Design review of a nanobody against a Rhizobacter phasin domain protein

The starting design is a 120-residue nanobody that sets all three CDR loops against a mostly helical site on a phasin domain-containing protein from Rhizobacter sp. Root1221. All structures and binding effects described here come from computation, not measurement.

Target sequence: MGMSVLDALYNTVHDFDGGAEALAPRIGKRGTSLCHEVRPPAGSNAKAGLVDALKIMEISRDFRTLHAMNAQLGFMALQLPQLDVAHEDTMGHLAHVAKEFSDVLQVVAVGAADRVITDTELSDLHRQWGELMAAGQALLSNFAAKNAEGKRVHPMEVRHAA

Starting nanobody: QVQLQESGGGLVQAGGSLRLSCAASGSTSNINFMGWYRQAPGKQRELVAAITSLGSATYANSVKGRFTISRDNAANTVYLQMNSLKPEDTAVYYCNVDKVIRPGKLLDYWGQGTQVTVSS

Predicted starting complex, target first:
């Protein structure tokens, strides 16, 4: 349904500030070579490499190619939380999850009320579901960070080895 | 603003080694791409090696197998180990750091350059 994988990569390259000419040297290539790889001219065997696509996403922080792959394969991607999540209050994360869950329920209730699910309503549900999943992941990361911090302060010991 | 402090250049005989380092300080959040470019007299500046915060490295074909790039993310420092140096490696080497402003938009910072001279 969405953008193809190669079209996503093409758009990332050409939407980069300065275009392919600015981006290509950062991965050790000429701009013309990158252009041909993301949109091969007729009769060309030029191909975008998977490792290059990864580097392009890392350098640009434009993840449309990742999302196109996921959509085609029936997956979605969520950005992992930053390490500083451990400084945040756990109850704040829980409240955020509750808020995002309520927002999902509200979108569902609106759609169900008129018996017809519009394209806009479906898109809103996808967005709200993504926000809920991100909030849940932040809560999990907060717990994981606090667990790791406790191990640095109170290392687990093998009692029978001493 | 990001400040770059380069070190490690100099004169070395062919076959020798040098290690360049570049430390970034100041407003260092969202630094992603760190690397080294070089420019010899009468030539265009070219990428030598670069590394992302996730460790994805890129090397120019002319230096593969001889140069190794690495970084210390906590110190915001990038290193270039240059082994088996050749006279054609003689150039001014520039540290480059990219800070991500938004997807597809980077802000470049450049060092003042350090001379590497390889005598035969």
């Amino acid at each position: 349904m969405g953008m193809s994988v190669l079209d996503a990569l093409y758009n990332t390259v050409h939407d980069f500030d300065g275009g392919a000419e600015a981006l290509a040297p950062r991965i050790g290539k000429r701009g013309t070579s990158l252009c041909h790889e993301v949109r091969p001219p007729a009769g060309s065997n030029a191909k975008a490499g998977l490792v290059d696509a990864l580097k392009i996403m890392e350098i640009s922080r434009d993840f449309r190619t990742l999302h196109a792959m996921n959509a085609q394969l029936g997956f979605m991607a969520l950005q992992l939380p930053q390490l500083d999540v451990a400084h945040e209050d756990t109850m704040g994360h829980l409240a955020h999850v509750a808020k995002e869950f309520s927002d999902v329920l509200q979108v569902v209730a609106v759609g169900a009320a008129d018996r017809v699910i519009t394209d806009t309503e479906l898109s809103d549900l996808h967005r709200q579901w993504g926000e809920l999943m991100a909030a849940g992941q932040a809560l999990l990361s907060n717990f994981a960070a606090k667990n790791a911090e406790g191990k640095r302060v109170h290392p687990m010991e093998v009692r029978h080895a001493a | 603003q990001v400040q770059l402090q380069e070190s490690g250049g100099g004169l070395v005989q062919a076959g020798g080694s040098l290690r360049l380092s570049c430390a970034a300080s100041g407003s260092t959040s969202n630094i992603n791409f760190m690397g080294w470019y070089r420019q010899a007299p009468g030539k265009q500046r070219e990428l030598v090696a670069a590394i992302t915060s996730l460790g994805s490295a890129t090397y120019a074909n002319s230096v593969k197998g001889r140069f190794t790039i690495s970084r210390d993310n906590a110190a915001n420092t990038v290193y270039l180990q240059m082994n088996s140096l050749k006279p054609e490696d003689t150039a001014v080497y520039y540290c480059n750091v990219d800070k991500v402003i938004r997807p597809g938009k980077l802000l470049d910072y450049w060092g003042q350059g350090t001379q590497v001279t390889v005598s035969s």

Numbering runs sequentially along each chain, not by an antibody scheme. In CDR1, Asn32 hydrogen-bonds to target Arg61 and the Glu58 backbone, while Phe33 rests against target Arg26 and Ile59. CDR2 covers target Ile27, Lys55 and Glu58. In CDR3, Asp98 and Asp108 form salt bridges with target Arg26, and residues 103 to 106 run past target Phe16, Asp17, Ser60 and Asp62. Each trial mutates the reference, meaning the best design so far, and is compared with it.

Trial 1 makes G104Q+K105S, and binding is expected to decrease relative to the starting design. Gln104 keeps the backbone hydrogen bonds to target Asp17 and Ser60 and adds contacts with Thr12, Asp15, Phe16 and Asp62. However, Ser105 offers Asp17 only a hydrogen bond in place of a salt bridge, and binder Pro103 leaves target Asp62. These losses may outweigh the gains, though neither mutation is tested alone.

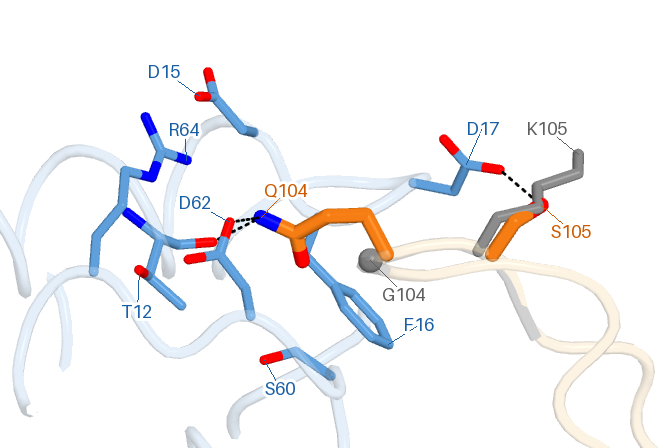
G104Q+K105S near target Phe16, Asp17, Ser60 and Asp62, with old side chains in gray, new ones in orange and target residues in blue. Each close-up shows one of several predicted models, with close polar atoms joined by dashes; the text follows the consensus of the predictions, so the two can differ.

With G104E installed in trial 2, the nanobody is predicted to be a far inferior binder. Gly104 bonds through its backbone to target Asp17 and Ser60, whereas the variant cannot be placed reliably. Glutamine fits here in trial 1, so repulsion from the target's nearby aspartates is a likelier cause than size alone.

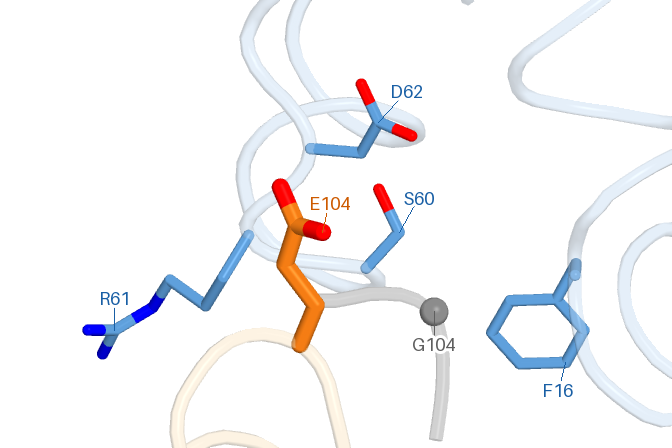
G104E laid onto the earlier design's pose, beside target Phe16, Ser60, Arg61 and Asp62.

In trial 3, P103Y leaves the modelled hold on the target much looser. Pro103 lies against target Asp62, and no dependable binding arrangement emerges with tyrosine. Proline restricts the backbone and may shape the turn that presents binder Gly104 to the target.

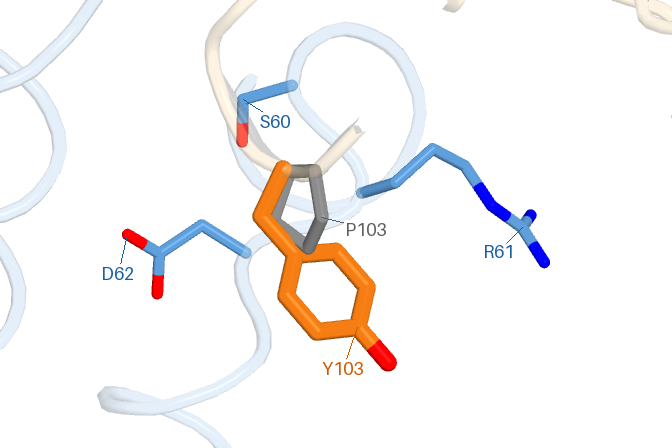
P103Y beside target Ser60, Arg61 and Asp62.

Trial 4 tries P103H+L106Y, and binding is expected to fall sharply. In the reference, Pro103 touches target Asp62 and Leu106 sits against target Phe16 and Arg26; the variant's contacts are too uncertain to describe. The result fits a need for the proline, but the larger tyrosine could also contribute.

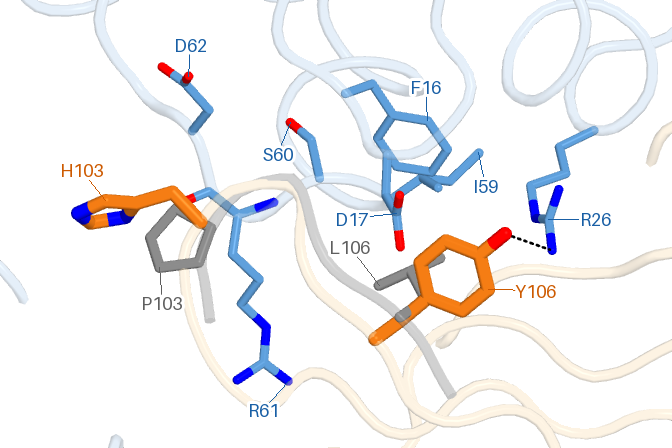
P103H+L106Y with target Phe16, Arg26, Arg61 and Asp62.

With T58G in trial 5, the design is predicted to bind far more weakly. Thr58 leans on target Ile27 and hydrogen-bonds to Lys55, a mixed site suited to a side chain bearing both a methyl and a hydroxyl. Glycine has neither and makes the backbone more flexible, which may be why no convincing complex is found.

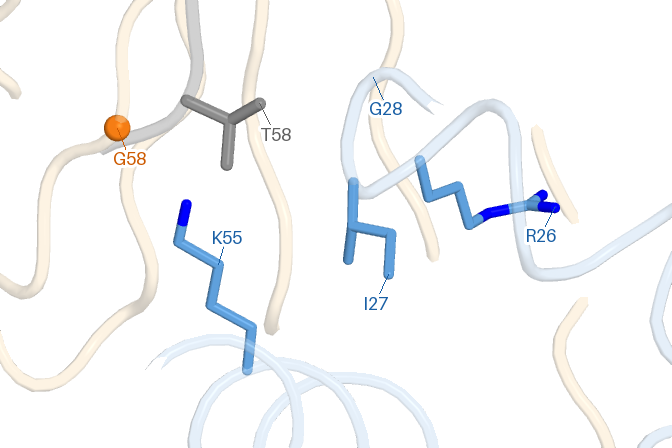
T58G near target Ile27, Gly28 and Lys55.

In trial 6, T58L loosens the predicted hold. Leucine keeps the contact with target Ile27 and reaches Gly28, but the hydrogen bond to Lys55 disappears, as does the one from the backbone of binder Ala57. Extra nonpolar surface apparently does not compensate.

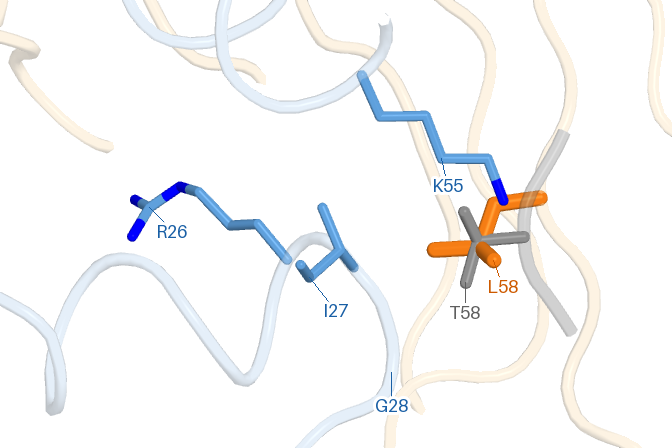
T58L beside target Ile27, Gly28 and Lys55.

Once N32Q is made in trial 7, binding is expected to decrease. Gln32 still touches target Arg61 but lacks asparagine's hydrogen bonds to that residue and to the Glu58 backbone. The amide is the same, so the longer side chain may simply fit this spot poorly.

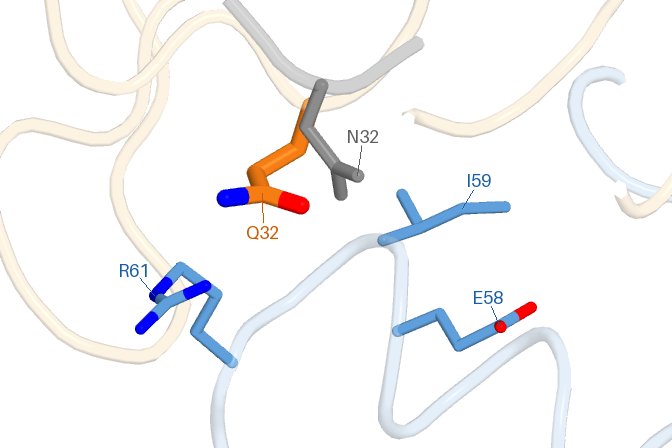
N32Q with target Glu58, Ile59 and Arg61.

Trial 8 installs S56D+T58V, giving what is predicted to be a much poorer binder. The reference uses Ser56 to hydrogen-bond to target Glu58 and Thr58 to reach target Lys55. The variant has no trustworthy placement, but it removes both hydroxyls and would bring an acid close to Glu58, any of which could be costly.

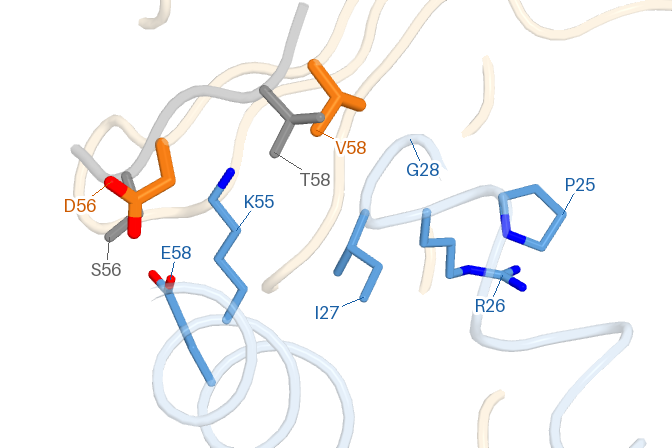
S56D+T58V near target Ile27, Lys55 and Glu58.

In trial 9, F33Y+A57T leaves the computed hold tighter. Tyr33 preserves the ring's contact with target Arg26 and Ile59 and adds a hydrogen bond to the Arg26 backbone. Thr57 makes the same backbone bond to target Lys55 as alanine. The tyrosine hydroxyl is the visible difference, but the gain can only be assigned to the pair. Both mutations carry forward as the new reference.

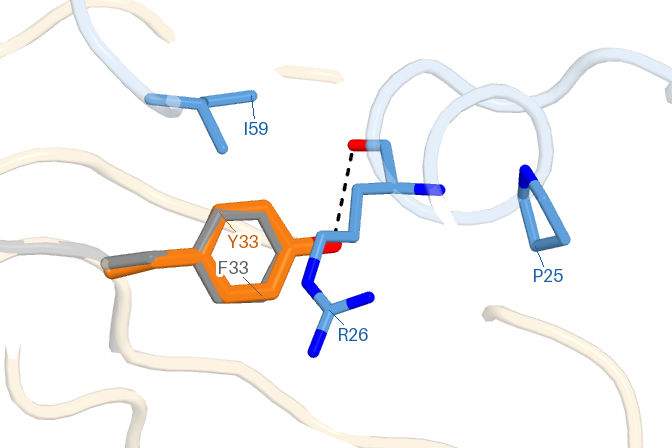
F33Y beside target Pro25, Arg26 and Ile59.

Trial 10 makes Y33D+D98G, and binding is expected to stay about level, so the reference is unchanged. Gly98 gives up the salt bridge to target Arg26, while Asp33 forms one in place of tyrosine's backbone bond and still touches target Ile59. Binder Pro103 loses its contacts, and Asn32 and Ser56 gain others. Moving the negative charge may compensate for removing it from CDR3.

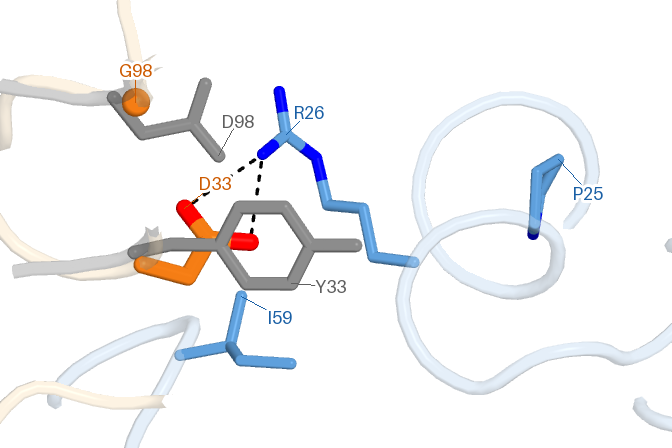
Y33D+D98G with target Pro25, Arg26 and Ile59.

With V100E in trial 11, the nanobody is predicted to be an inferior binder. Glu100 keeps valine's contact with target Arg61 and adds a salt bridge to it. Further along the loop, however, Pro103 parts from target Arg61 and Asp62, and Gly104 loses its backbone bond to target Asp17. The new charge pair seems to come at the expense of how CDR3 sits.

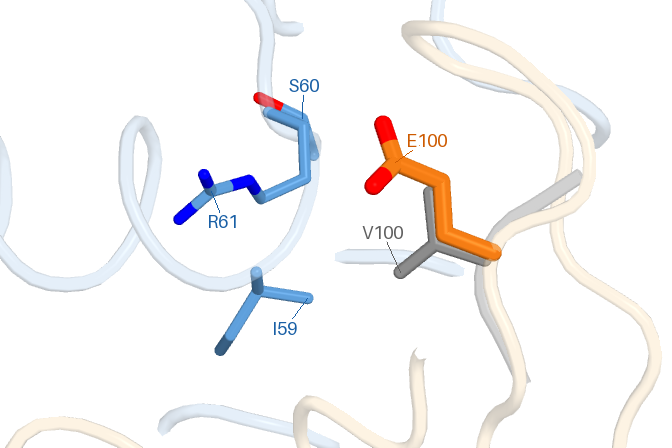
V100E near target Ile59, Ser60 and Arg61.

In trial 12, N32T leaves the predicted hold much as it was and is not kept. Threonine stays against target Arg61 without the hydrogen bond to the Glu58 backbone, and binder Ser56 gains contact with target Lys55. That bond therefore looks dispensable, and the setback with glutamine may owe more to length, although the two trials have different references.

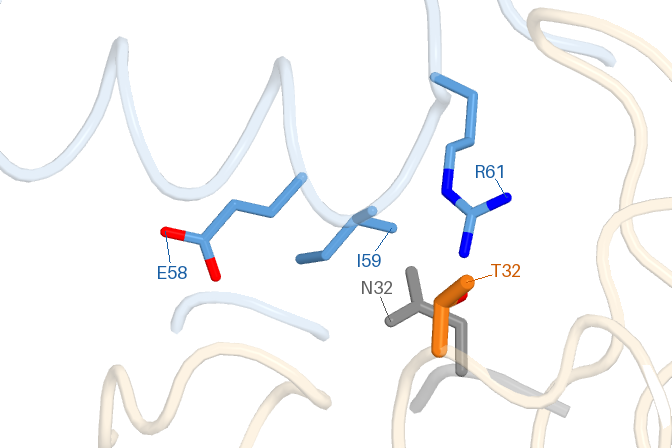
N32T beside target Glu58, Ile59 and Arg61.

Trial 13 introduces T58D+K105R, and binding is expected to drop steeply. Asp58 forms a salt bridge with target Lys55 but abandons Ile27. Arg105 retains the salt bridge to target Asp17 without lysine's close packing. The lost packing may matter, but these modest contact changes do not explain so large a drop.

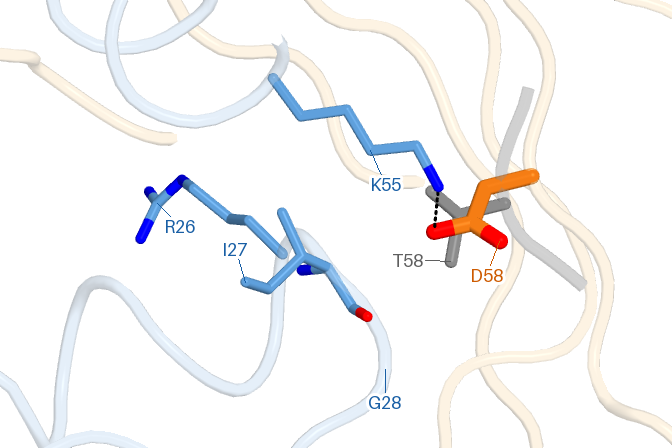
T58D with target Ile27, Gly28 and Lys55.

With T52R+R102N in trial 14, the design is predicted to be a far weaker binder. Thr52 nestles against target Glu58 and hydrogen-bonds to it, whereas Arg102 only grazes target Ser60. How the variant would sit is unresolved. Arginine may be too bulky at position 52 despite its complementary charge, though an effect of Asn102 on the loop cannot be excluded.

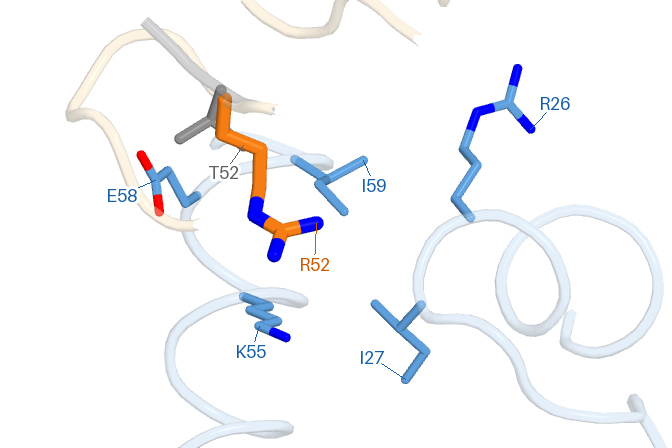
T52R laid onto the earlier design's pose, near target Lys55, Glu58 and Ile59.

In trial 15, V100A leaves the modelled hold essentially unchanged, and valine stays. Alanine still reaches target Arg61. Binder Pro103 loses touch with that arginine, while binder Asn32 gains a bond to the target's Ile59 backbone. Valine's extra bulk appears to contribute little.

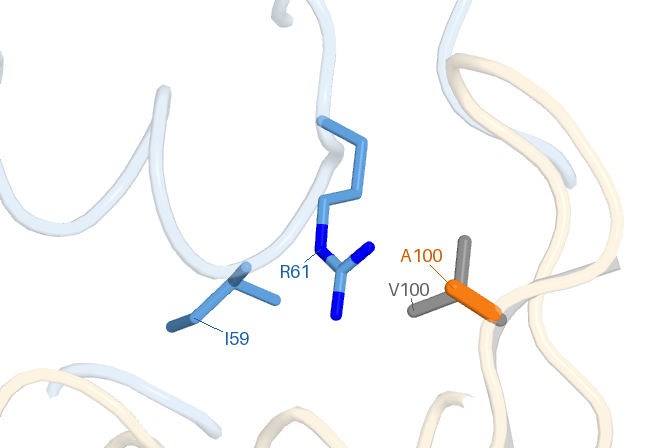
V100A beside target Ile59 and Arg61.

Once Y33H+L106I is made in trial 16, binding is expected to stay level, and neither mutation is adopted. Histidine, another ring able to donate a hydrogen bond, reproduces tyrosine's bond to the target's Arg26 backbone and its packing against Arg26 and Ile59. Ile106 keeps leucine's contact with target Phe16 but not with Arg26.

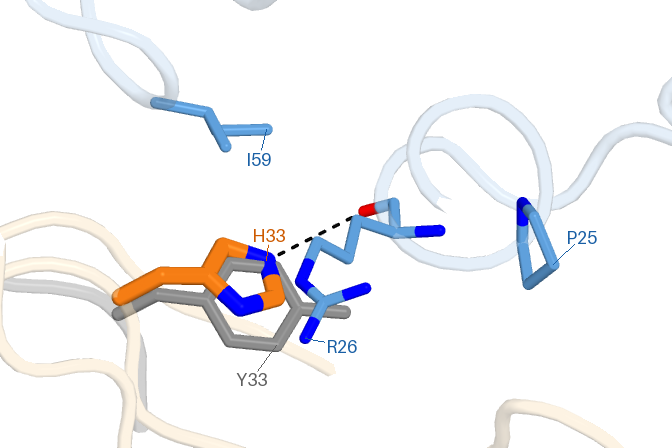
Y33H near target Pro25, Arg26 and Ile59.

With L54F installed in trial 17, the nanobody is predicted to be a superior binder and becomes the reference. Leucine touches only target Glu58, while phenylalanine spans Glu58 and Arg61. Binder Ser53 gains a hydrogen bond to Arg61, and binder Asn32 gains one to the target's Ile59 backbone. The flat ring plausibly gives the arginine a surface to lie against, helping to position it for the serine.

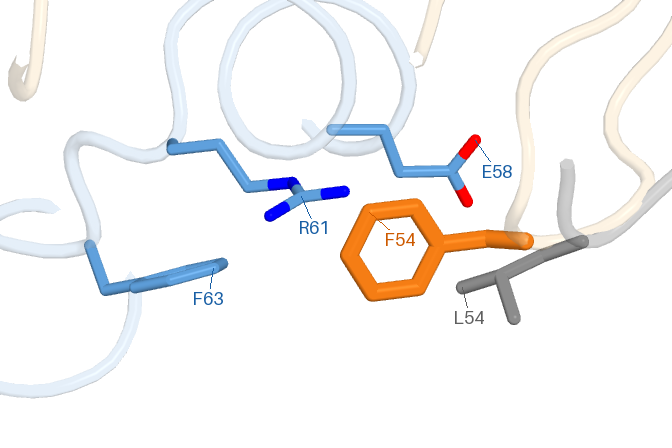
L54F with target Glu58, Arg61 and Phe63.

The best design overall carries F33Y+L54F+A57T. It is predicted to bind far better than the starting design, with moderate confidence in the modelled interface.

Final nanobody: QVQLQESGGGLVQAGGSLRLSCAASGSTSNINYMGWYRQAPGKQRELVAAITSFGSTTYANSVKGRFTISRDNAANTVYLQMNSLKPEDTAVYYCNVDKVIRPGKLLDYWGQGTQVTVSS

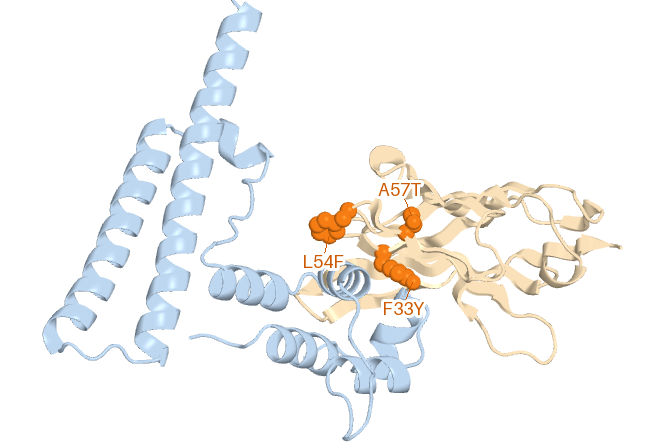
The whole final complex, with the target in pale blue, the binder in pale orange and side chains that differ from the start as orange spheres.

The predictions favor a binder that sets aromatic rings against the target's Arg26 and Arg61. Phenylalanine at binder position 54, across target Glu58 and Arg61, is the one gain traced to a single mutation. Tyrosine at 33 is favored together with Thr57. Histidine or aspartate at 33 holds level alongside its partner mutation, suggesting that several kinds of polar contact with target Arg26 can serve.

They also favor keeping small hydroxyl side chains in CDR2, most clearly Thr58 between target Ile27 and Lys55, and less certainly Thr52 and Ser56 beside target Glu58. In CDR3 they favor an intact Pro103, Gly104 and Lys105 along target Asp17, Ser60 and Asp62, followed by an aliphatic residue at 106 against target Phe16. Binder position 32 tolerates threonine, and position 100 tolerates alanine. The changes to avoid are replacing Thr58 or Pro103, lengthening Asn32 to glutamine, and putting glutamate at 100 or 104. A new salt bridge is not enough to improve predicted binding here when existing packing or backbone bonds are lost with it.